The target is Carrier domain-containing protein from Actinomycetes, possibly just one domain of it.

Target sequence: MHTWDQRFESLLRAVLHDLPDDQQLTADLDTRAAGLTSLAAVDLLLNIEAAYGISIPEDLLKFESFRTPGALWSLVSLVVDRAADTDIANR

Starting antibody Fv, numbered sequentially along each chain: VH: EVQLVQSGAEVKKPGESLRISCKGSGYTFTSYRITWVRQMPGKGLEWMGRINPSNSNTNYSPSFQGHVTISADKSISTAYLQWSSLKASDTAMYYCARAASELVYALAYWGQGTLVTVSS VL: DIQMTQSPSSLSASVGDRVTITCRASQSINTYVNWYQQKPGKAPKLLIYANFYLASGVPSRFSGSGSGTDFTLTISSLQPEDFATYYCQQDRPRLPHTFGQGTKVEIK

Backbone model:
């Protein structure tokens, strides 16, 4: 069971060319086995940053972040929520 | 290198006041929050509260609200944990800790701990 | 506040064993789970942040899994230096950032 939204689901499926349309995108899915290439991972990152209005600090980016949907979503949601958390009320 | 150095062990009686300290070095002190964590003898870790040294914004766990005061003096890169009237139940190890980064709140850097013993 | 409940409270294991420790949150915390190791007389050491990511210098035999309310720390092949007490902690955006009660891993 995953907790990400449809936006993330669509962006990720767009680069997982070997994932059948009727197969569930699970948090522990091996994205390389589902067809994710290094070039596509860069495009995915840029599309995620645009879709969520974030900039992921390069010191948080790791190759491991792209190995599974769960790891990638964890990083994305951390940046989304912590950027909001840097507002005055939470600083 | 990032270091958090805490003041030494304290032996106190109930009703006495106490302030313990946590000095940060090796980084820009005002860029990171300091968290205080209690560990009673033989027990687990308890999140007490957190201060942002740049603006003194401070948040407490409900269990500690009104019982301790967290403060900082940014001119000397030091955070404080303070009691106005100690109780025997305040006997514990107290740690200060700092987040890994501005976005990663996990506590990557820890002081060595300050043992506070409160007994009649 | 969110309660974090670890199980087991303690376990005995041998070098080489696969060890799992679970942590349950009283409310969904997405993947905002950190794991710490503490040895007697020492400050805690961060192992894992955001459920999936190893802190600097932490060996790859440690891993985190789960989401929502149920989380697991796994040590794939227990080493002599891994005998310690382990704590989970949630750090979702709202404070406080509560800890679990701990799990002691002892030599069998």
């Amino acid at each position: 069971m995953h907790t990400w939204d449809q936006r993330f689901e669509s962006l990720l499926r767009a680069v997982l060319h070997d994932l059948p349309d009727d197969q569930q995108l699970t948090a522990d899915l091996d994205t390389r086995a589902a067809g994710l290439t290094s070039l596509a991972a860069v495009d995915l990152l840029l599309n995620i940053e645009a879709a969520y209005g974030i900039s992921i600090p390069e010191d948080l980016l790791k190759f491991e972040s792209f190995r599974t949907p769960g790891a990638l979503w964890s990083l994305v949601s951390l940046v989304v929520d912590r950027a909001a958390d840097t507002d005055i009320a939470n600083r | 290198e990032v270091q958090l150095v805490q003041s030494g062990a304290e032996v106190k009686k109930p009703g006495e006041s106490l302030r313990i300290s946590c000095k940060g070095s090796g980084y820009t002190f005002t860029s990171y929050r300091i968290t205080w964590v209690r560990q009673m003898p033989g027990k687990g870790l308890e999140w007490m509260g957190r201060i942002n040294p740049s603006n003194s914004n401070t948040n407490y766990s409900p269990s500690f609200q009104g019982h301790v005061t967290i403060s900082a003096d940014k001119s000397i890169s030091t955070a404080y944990l303070q009691w106005s009237s100690l109780k025997a139940s305040d006997t514990a190890m107290y740690y200060c800790a700092r987040a890994a980064s501005e976005l990663v709140y996990a506590l990557a850097y820890w002081g060595q701990g300050t043992l506070v013993t409160v007994s009649s | 506040d969110i309660q974090m409940t670890q199980s087991p409270s303690s376990l005995s294991a041998s070098v080489g064993d696969r060890v799992t420790i679970t942590c349950r949150a009283s409310q969904s915390i997405n993947t905002y789970v950190n794991w710490y190791q503490q040895k007697p007389g020492k400050a805690p050491k961060l192992l894992i942040y955001a459920n999936f990511y190893l802190a600097s210098g932490v060996p790859s035999r440690f891993s985190g899994s789960g989401s929502g309310t149920d989380f697991t720390l796994t040590i794939s092949s227990l080493q002599p230096e891994d005998f310690a007490t382990y704590y989970c902690q949630q750090d979702r955006p709202r404070l406080p950032h509560t800890f679990g009660q701990g799990t002691k891993v002892e030599i069998k």

All the structures and binding effects here are computed predictions, not measurements.

Heavy R33S, in CDR-H1, is predicted to be neutral. The arginine lies against target R91 and hydrogen-bonds to the backbone of N90, whereas serine bonds to the target backbone at I88, A89 and R91. Nearby residues gain contacts with this C-terminal tail, but heavy Y105 stops packing against target D85, so the changes may cancel out. The starting design remains the incumbent.

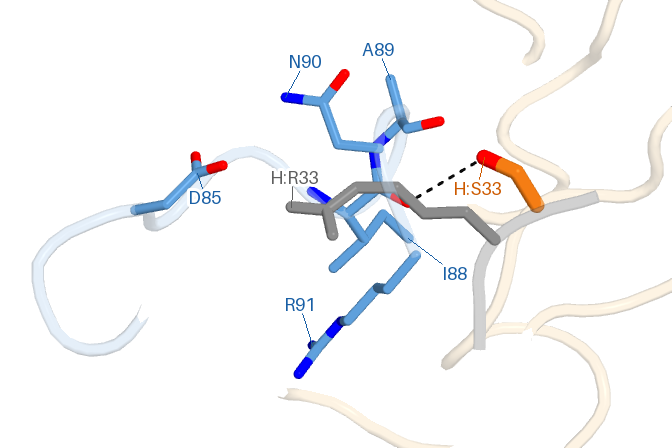
Heavy R33S, with the old side chain in gray, the new one in orange, and target D85, I88, A89, N90 and R91 in blue. Throughout, dashed lines are the polar contacts of just the one model drawn; the text counts only contacts that most of the models share.

For heavy Y105W (CDR-H3) together with light Y53L (CDR-L2) and light P93E (CDR-L3), the predicted effect is positive. Tryptophan keeps the contact with target R82 and trades D85 for N90. Leucine gives up target S65 and a hydrogen bond to the A71 backbone, settling against A71, S74 and L75. The glutamate replaces proline's contact with target D81 and sits near D85, where like charges should repel. The pose also shifts, and no single mutation can take the credit. All three enter the incumbent.

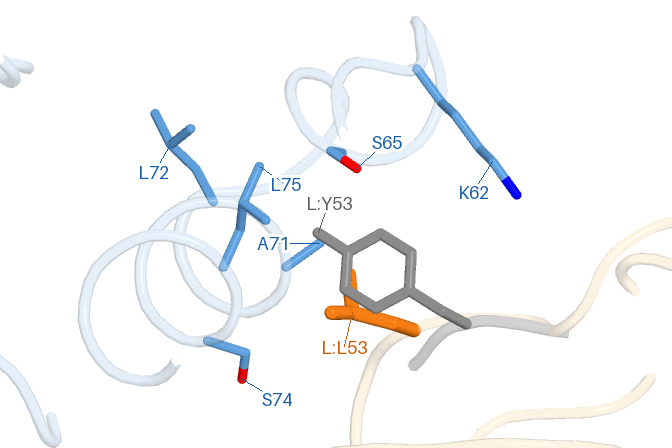
Light Y53L among target S65, A71, S74 and L75.

Combining heavy R33N, light L53R and light D91T is predicted to be strongly deleterious. The mutant cannot be placed reliably on the target, so its contacts are unknown. In the incumbent, heavy R33 holds the target's tail, light L53 rests on a helix, and light D91 in CDR-L3 forms a salt bridge with target R82. Disturbing any of these could be responsible.

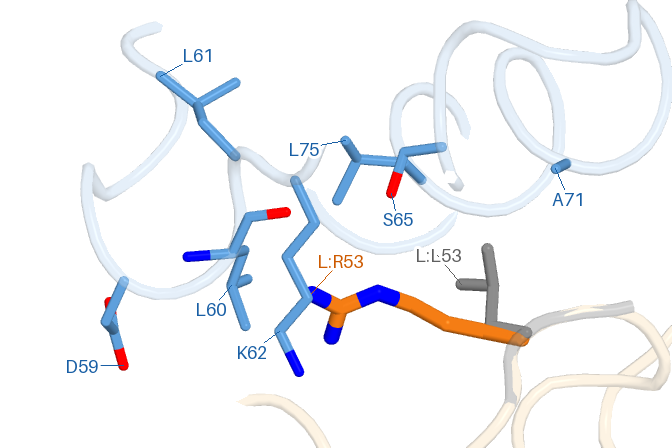
Light L53R, with the mutant laid onto the earlier design's pose, near target K62, S65, A71 and L75.

Light Y32F, in CDR-L1, is predicted to be beneficial and is carried forward. Removing the hydroxyl sacrifices hydrogen bonds to target D81 and the S77 backbone, but the ring now nestles against S77 and L78 as well as D81 and R82. Light A50 also reaches target L78. Close nonpolar packing on this helix seems to be worth more than the hydroxyl's bonds, which have to compete with water.

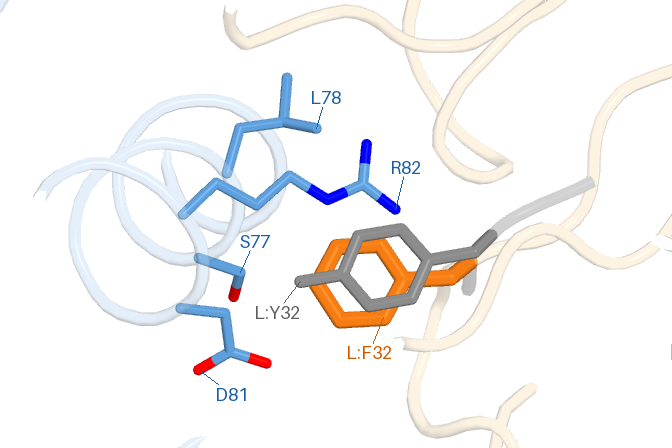
Light Y32F beside target S77, L78, D81 and R82.

Heavy R33S is tried on this incumbent, and the predicted effect is positive. Serine preserves arginine's hydrogen bonds to the backbone of target I88 and A89 and adds bonding to the R91 backbone. Heavy Y32 and A99 now touch target R91, and heavy N52 meets target I88. The smaller residue probably lets the tail settle closer, and it is kept. The same mutation was neutral earlier, so its value evidently depends on the background.

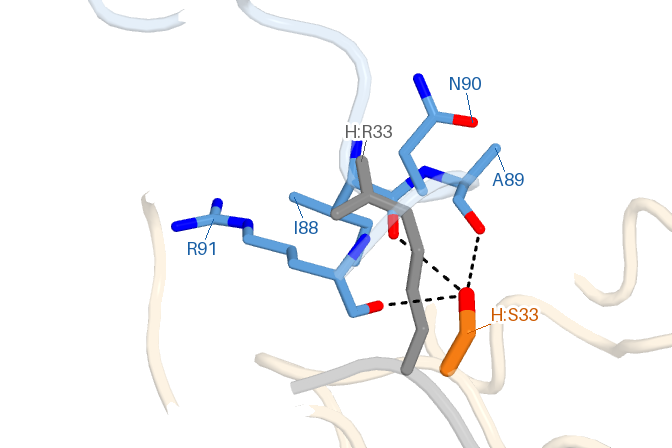
Heavy R33S with target I88, A89, N90 and R91.

A mutant carrying heavy S33R, heavy W105Y and light R92S has a strongly negative predicted effect. The restored arginine forms a salt bridge with target D87 but lacks serine's bonds to the tail backbone. Tyrosine hydrogen-bonds to target D85 while letting go of N90 and R91. In CDR-L3, light S92 loses the salt bridge to target D81 and finds no lasting partner. A looser hold on the tail is a plausible cause, though the mutations cannot be separated.

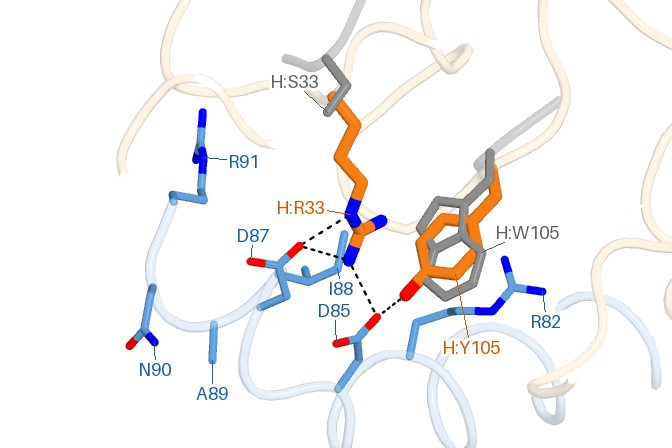
Heavy S33R and W105Y alongside target R82, D85 and D87 through R91.

Light T31S, in CDR-L1, is predicted to be strongly deleterious. Threonine only grazes target T3, W73, S74 and S77, and serine makes no consistent contact. Farther away, heavy E102 loses its salt bridge to target R91 and light S67 leaves target T3, while light H97 gains a hydrogen bond to target N90. Threonine's methyl group may help seat the loop, though such faint contacts hardly explain so large an effect.

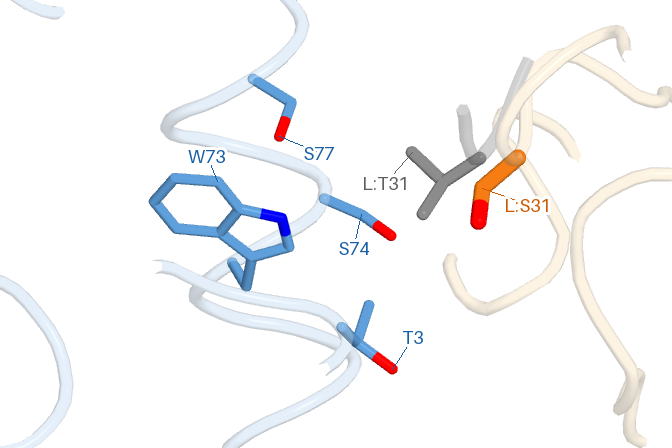
Light T31S near target T3, W73, S74 and S77.

With light F32W, the predicted effect is strongly negative. The indole touches target S77, L78, D81 and R82, just as the phenyl ring does. The losses appear elsewhere: heavy L103 separates from target L60, light S67 from target T3, and the light E93 backbone from target N90. This suggests that the larger ring fits only by nudging the rest of the interface out of place.

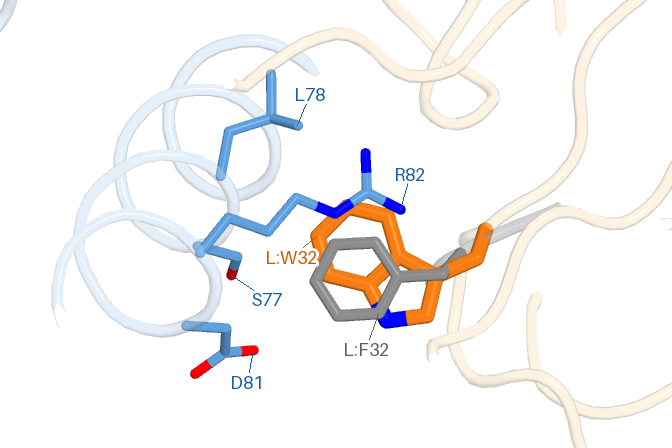
Light F32W against target S77, L78, D81 and R82.

In CDR-L2, light F52Y is predicted to be highly deleterious. Phenylalanine sits among target T3, A27, G70 and S74. Tyrosine retains target A27 and G70 but exchanges T3 and S74 for A71, and its hydroxyl makes no hydrogen bond to the target. The added polar tip probably pushes the ring away from its preferred seat.

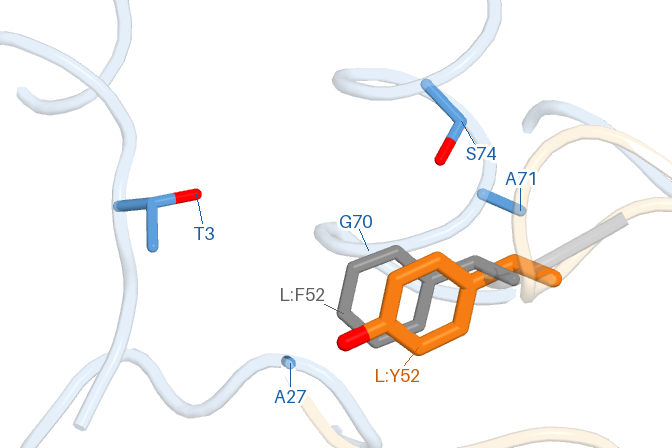
Light F52Y with target T3, A27, G70, A71 and S74.

Heavy V104A, in CDR-H3, has a negative predicted effect. Valine brushes target L60, L78 and R82, while alanine no longer reaches L60. Trimming the side chain likely leaves a gap beside the target's leucines, so even loose hydrophobic contact may be useful here.

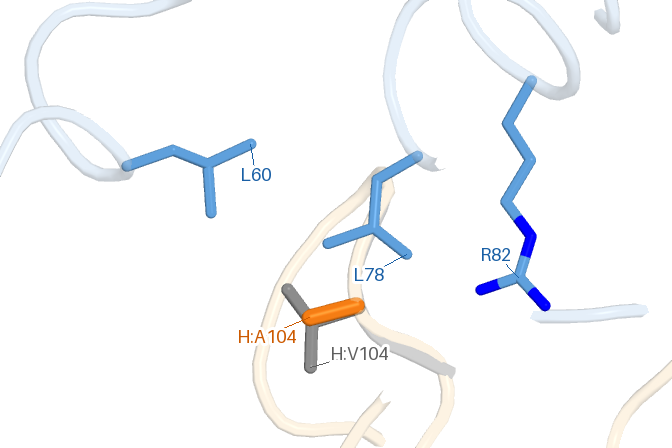
Heavy V104A near target L60, L78 and R82.

Light T31R, F32Y and F52L together are predicted to be deleterious. Arginine adds a salt bridge to target D81 and a hydrogen bond to S77, and tyrosine also bonds to D81. Leucine, however, misses target T3 and A27, which phenylalanine reaches. Light A50 loses its hold on target S74 and L78, and the salt bridge from heavy E102 to target R91 breaks. The new polar contacts apparently fail to repay these losses, although the blame cannot be assigned to one mutation.

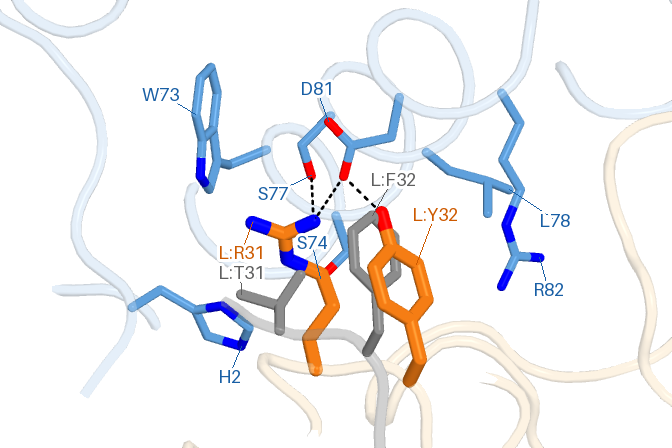
Light F32Y and T31R beside target S74, S77, L78, D81 and R82.

For the framework mutation light Y49F, the predicted effect is strongly negative. Either ring rests against target L78, so the local contacts do not explain the result. Elsewhere, heavy E102 again loses its salt bridge with target R91, and light H97 bonds to target N90. That new bond turns up in several disfavored mutants and may signal a subtly altered pose.

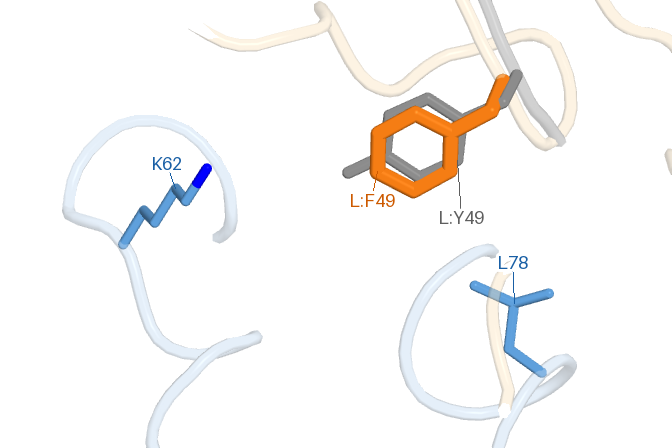
Light Y49F with target K62 and L78.

Light T31V is predicted to be beneficial and joins the incumbent. Valine skims target T3, W73, S74 and S77 just as threonine does, so no new contact accounts for the gain. It keeps threonine's branched shape, with a methyl in place of the hydroxyl. Taken with the serine result, this suggests that the position values compact, branched bulk over hydrogen bonding.

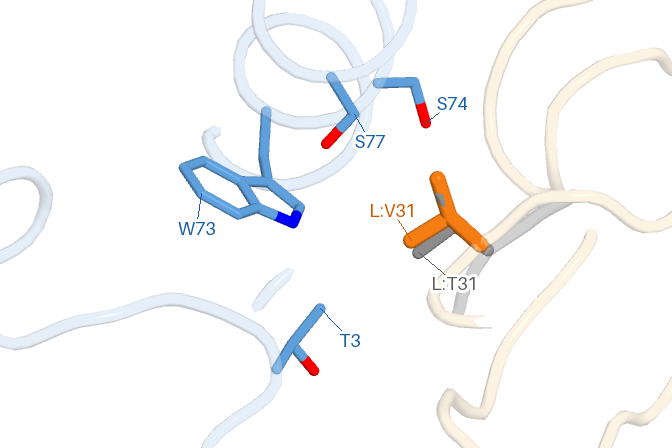
Light T31V near target T3, W73, S74 and S77.

When heavy E102P, heavy W105Y and light L95P are combined, the predicted effect is negative. The proline in CDR-H3 removes the salt bridge to target R91, and the one in CDR-L3 gives up leucine's contact with target A89. Tyrosine covers the same target residues as tryptophan and adds a hydrogen bond to D85, while heavy Y32 slips off target R91. Reduced contact with the tail is a reasonable explanation, and the prolines may also constrain their loops.

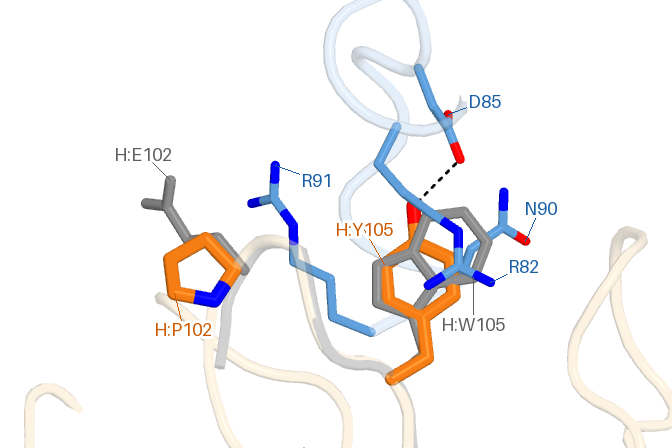
Heavy W105Y and E102P with target R82, D85, N90 and R91.

Light D91N is predicted to be deleterious. Asparagine is about the size of aspartate and still hydrogen-bonds to target R82, but it cannot form the salt bridge. The heavy L103 backbone also loses its bond to that arginine. The negative charge therefore seems to matter, perhaps partly by holding target R82 in position for the heavy chain.

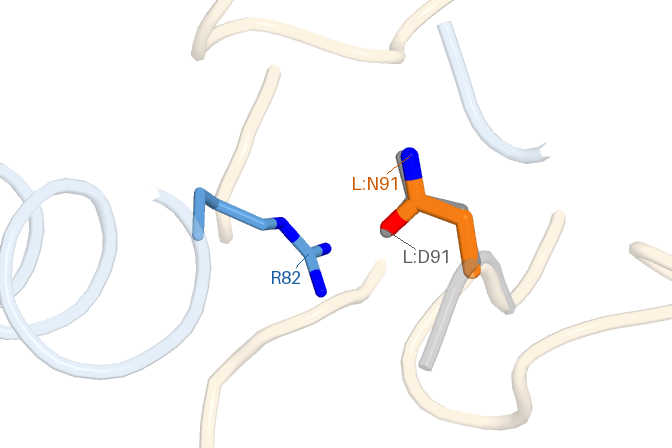
Light D91N next to target R82.

Light L53N has a strongly negative predicted effect. Leucine's packing against target A71 and S74 gives way to a hydrogen bond with S74. Around it, light Y49 leaves target L78, light F52 leaves target T3, and the light A50 backbone loses its own bond to target S74. The amide may be competing with that backbone bond while covering the helix less well.

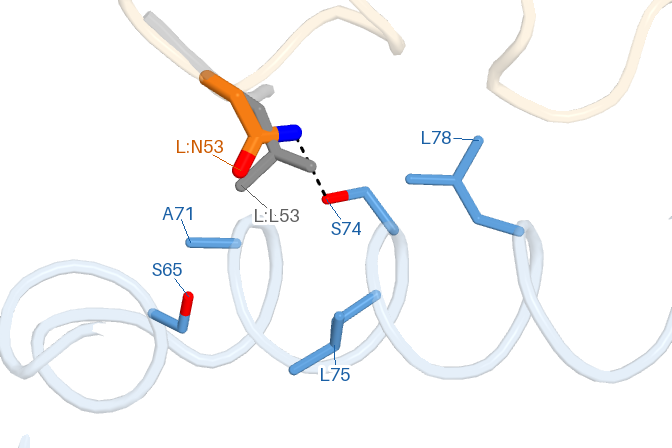
Light L53N among target S65, A71, S74, L75 and L78.

The best design overall carries heavy R33S and Y105W with light T31V, Y32F, Y53L and P93E. It is predicted to bind far better than the starting antibody, and its interface is modelled with confidence.

Final sequence: VH: EVQLVQSGAEVKKPGESLRISCKGSGYTFTSYSITWVRQMPGKGLEWMGRINPSNSNTNYSPSFQGHVTISADKSISTAYLQWSSLKASDTAMYYCARAASELVWALAYWGQGTLVTVSS VL: DIQMTQSPSSLSASVGDRVTITCRASQSINVFVNWYQQKPGKAPKLLIYANFLLASGVPSRFSGSGSGTDFTLTISSLQPEDFATYYCQQDRERLPHTFGQGTKVEIK

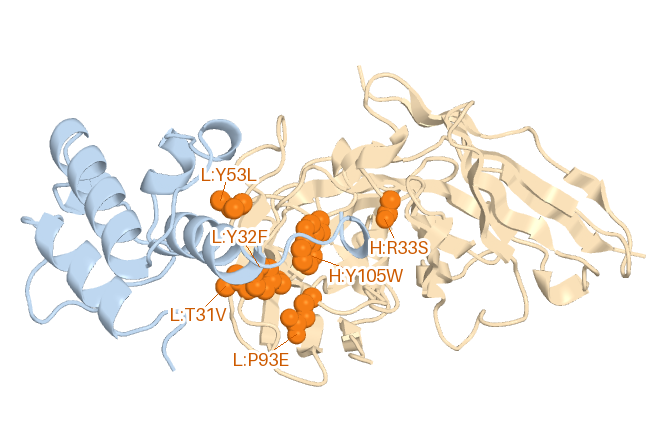
The whole final complex, with the target in pale blue, the binder in pale orange, and side chains that differ from the start as orange spheres.

Along the target's helix from G70 to R82, the predictions favor closely fitted, mostly nonpolar side chains. That means phenylalanine at light 32 and 52, valine at light 31 and leucine at light 53, with tyrosine retained at light 49. Target R82 is best served by a negative charge at light 91, with heavy L103 and W105 around it and valine's bulk at heavy 104. For the target's tail, the models prefer a small hydrogen-bonding serine at heavy 33, at least in the later background. The favored design also keeps heavy E102 paired with target R91 and light L95 against target A89, although neither is tested alone.

The predictions argue against enlarging the ring at light 32, adding a hydroxyl at light 32 or 52, or removing the one at light 49. They also disfavor shrinking light 31 or heavy 104, placing an amide at light 53, and neutralizing light 91. An extra hydrogen bond or salt bridge is generally a poor trade in these models when it costs packing on the helix or contact with the tail.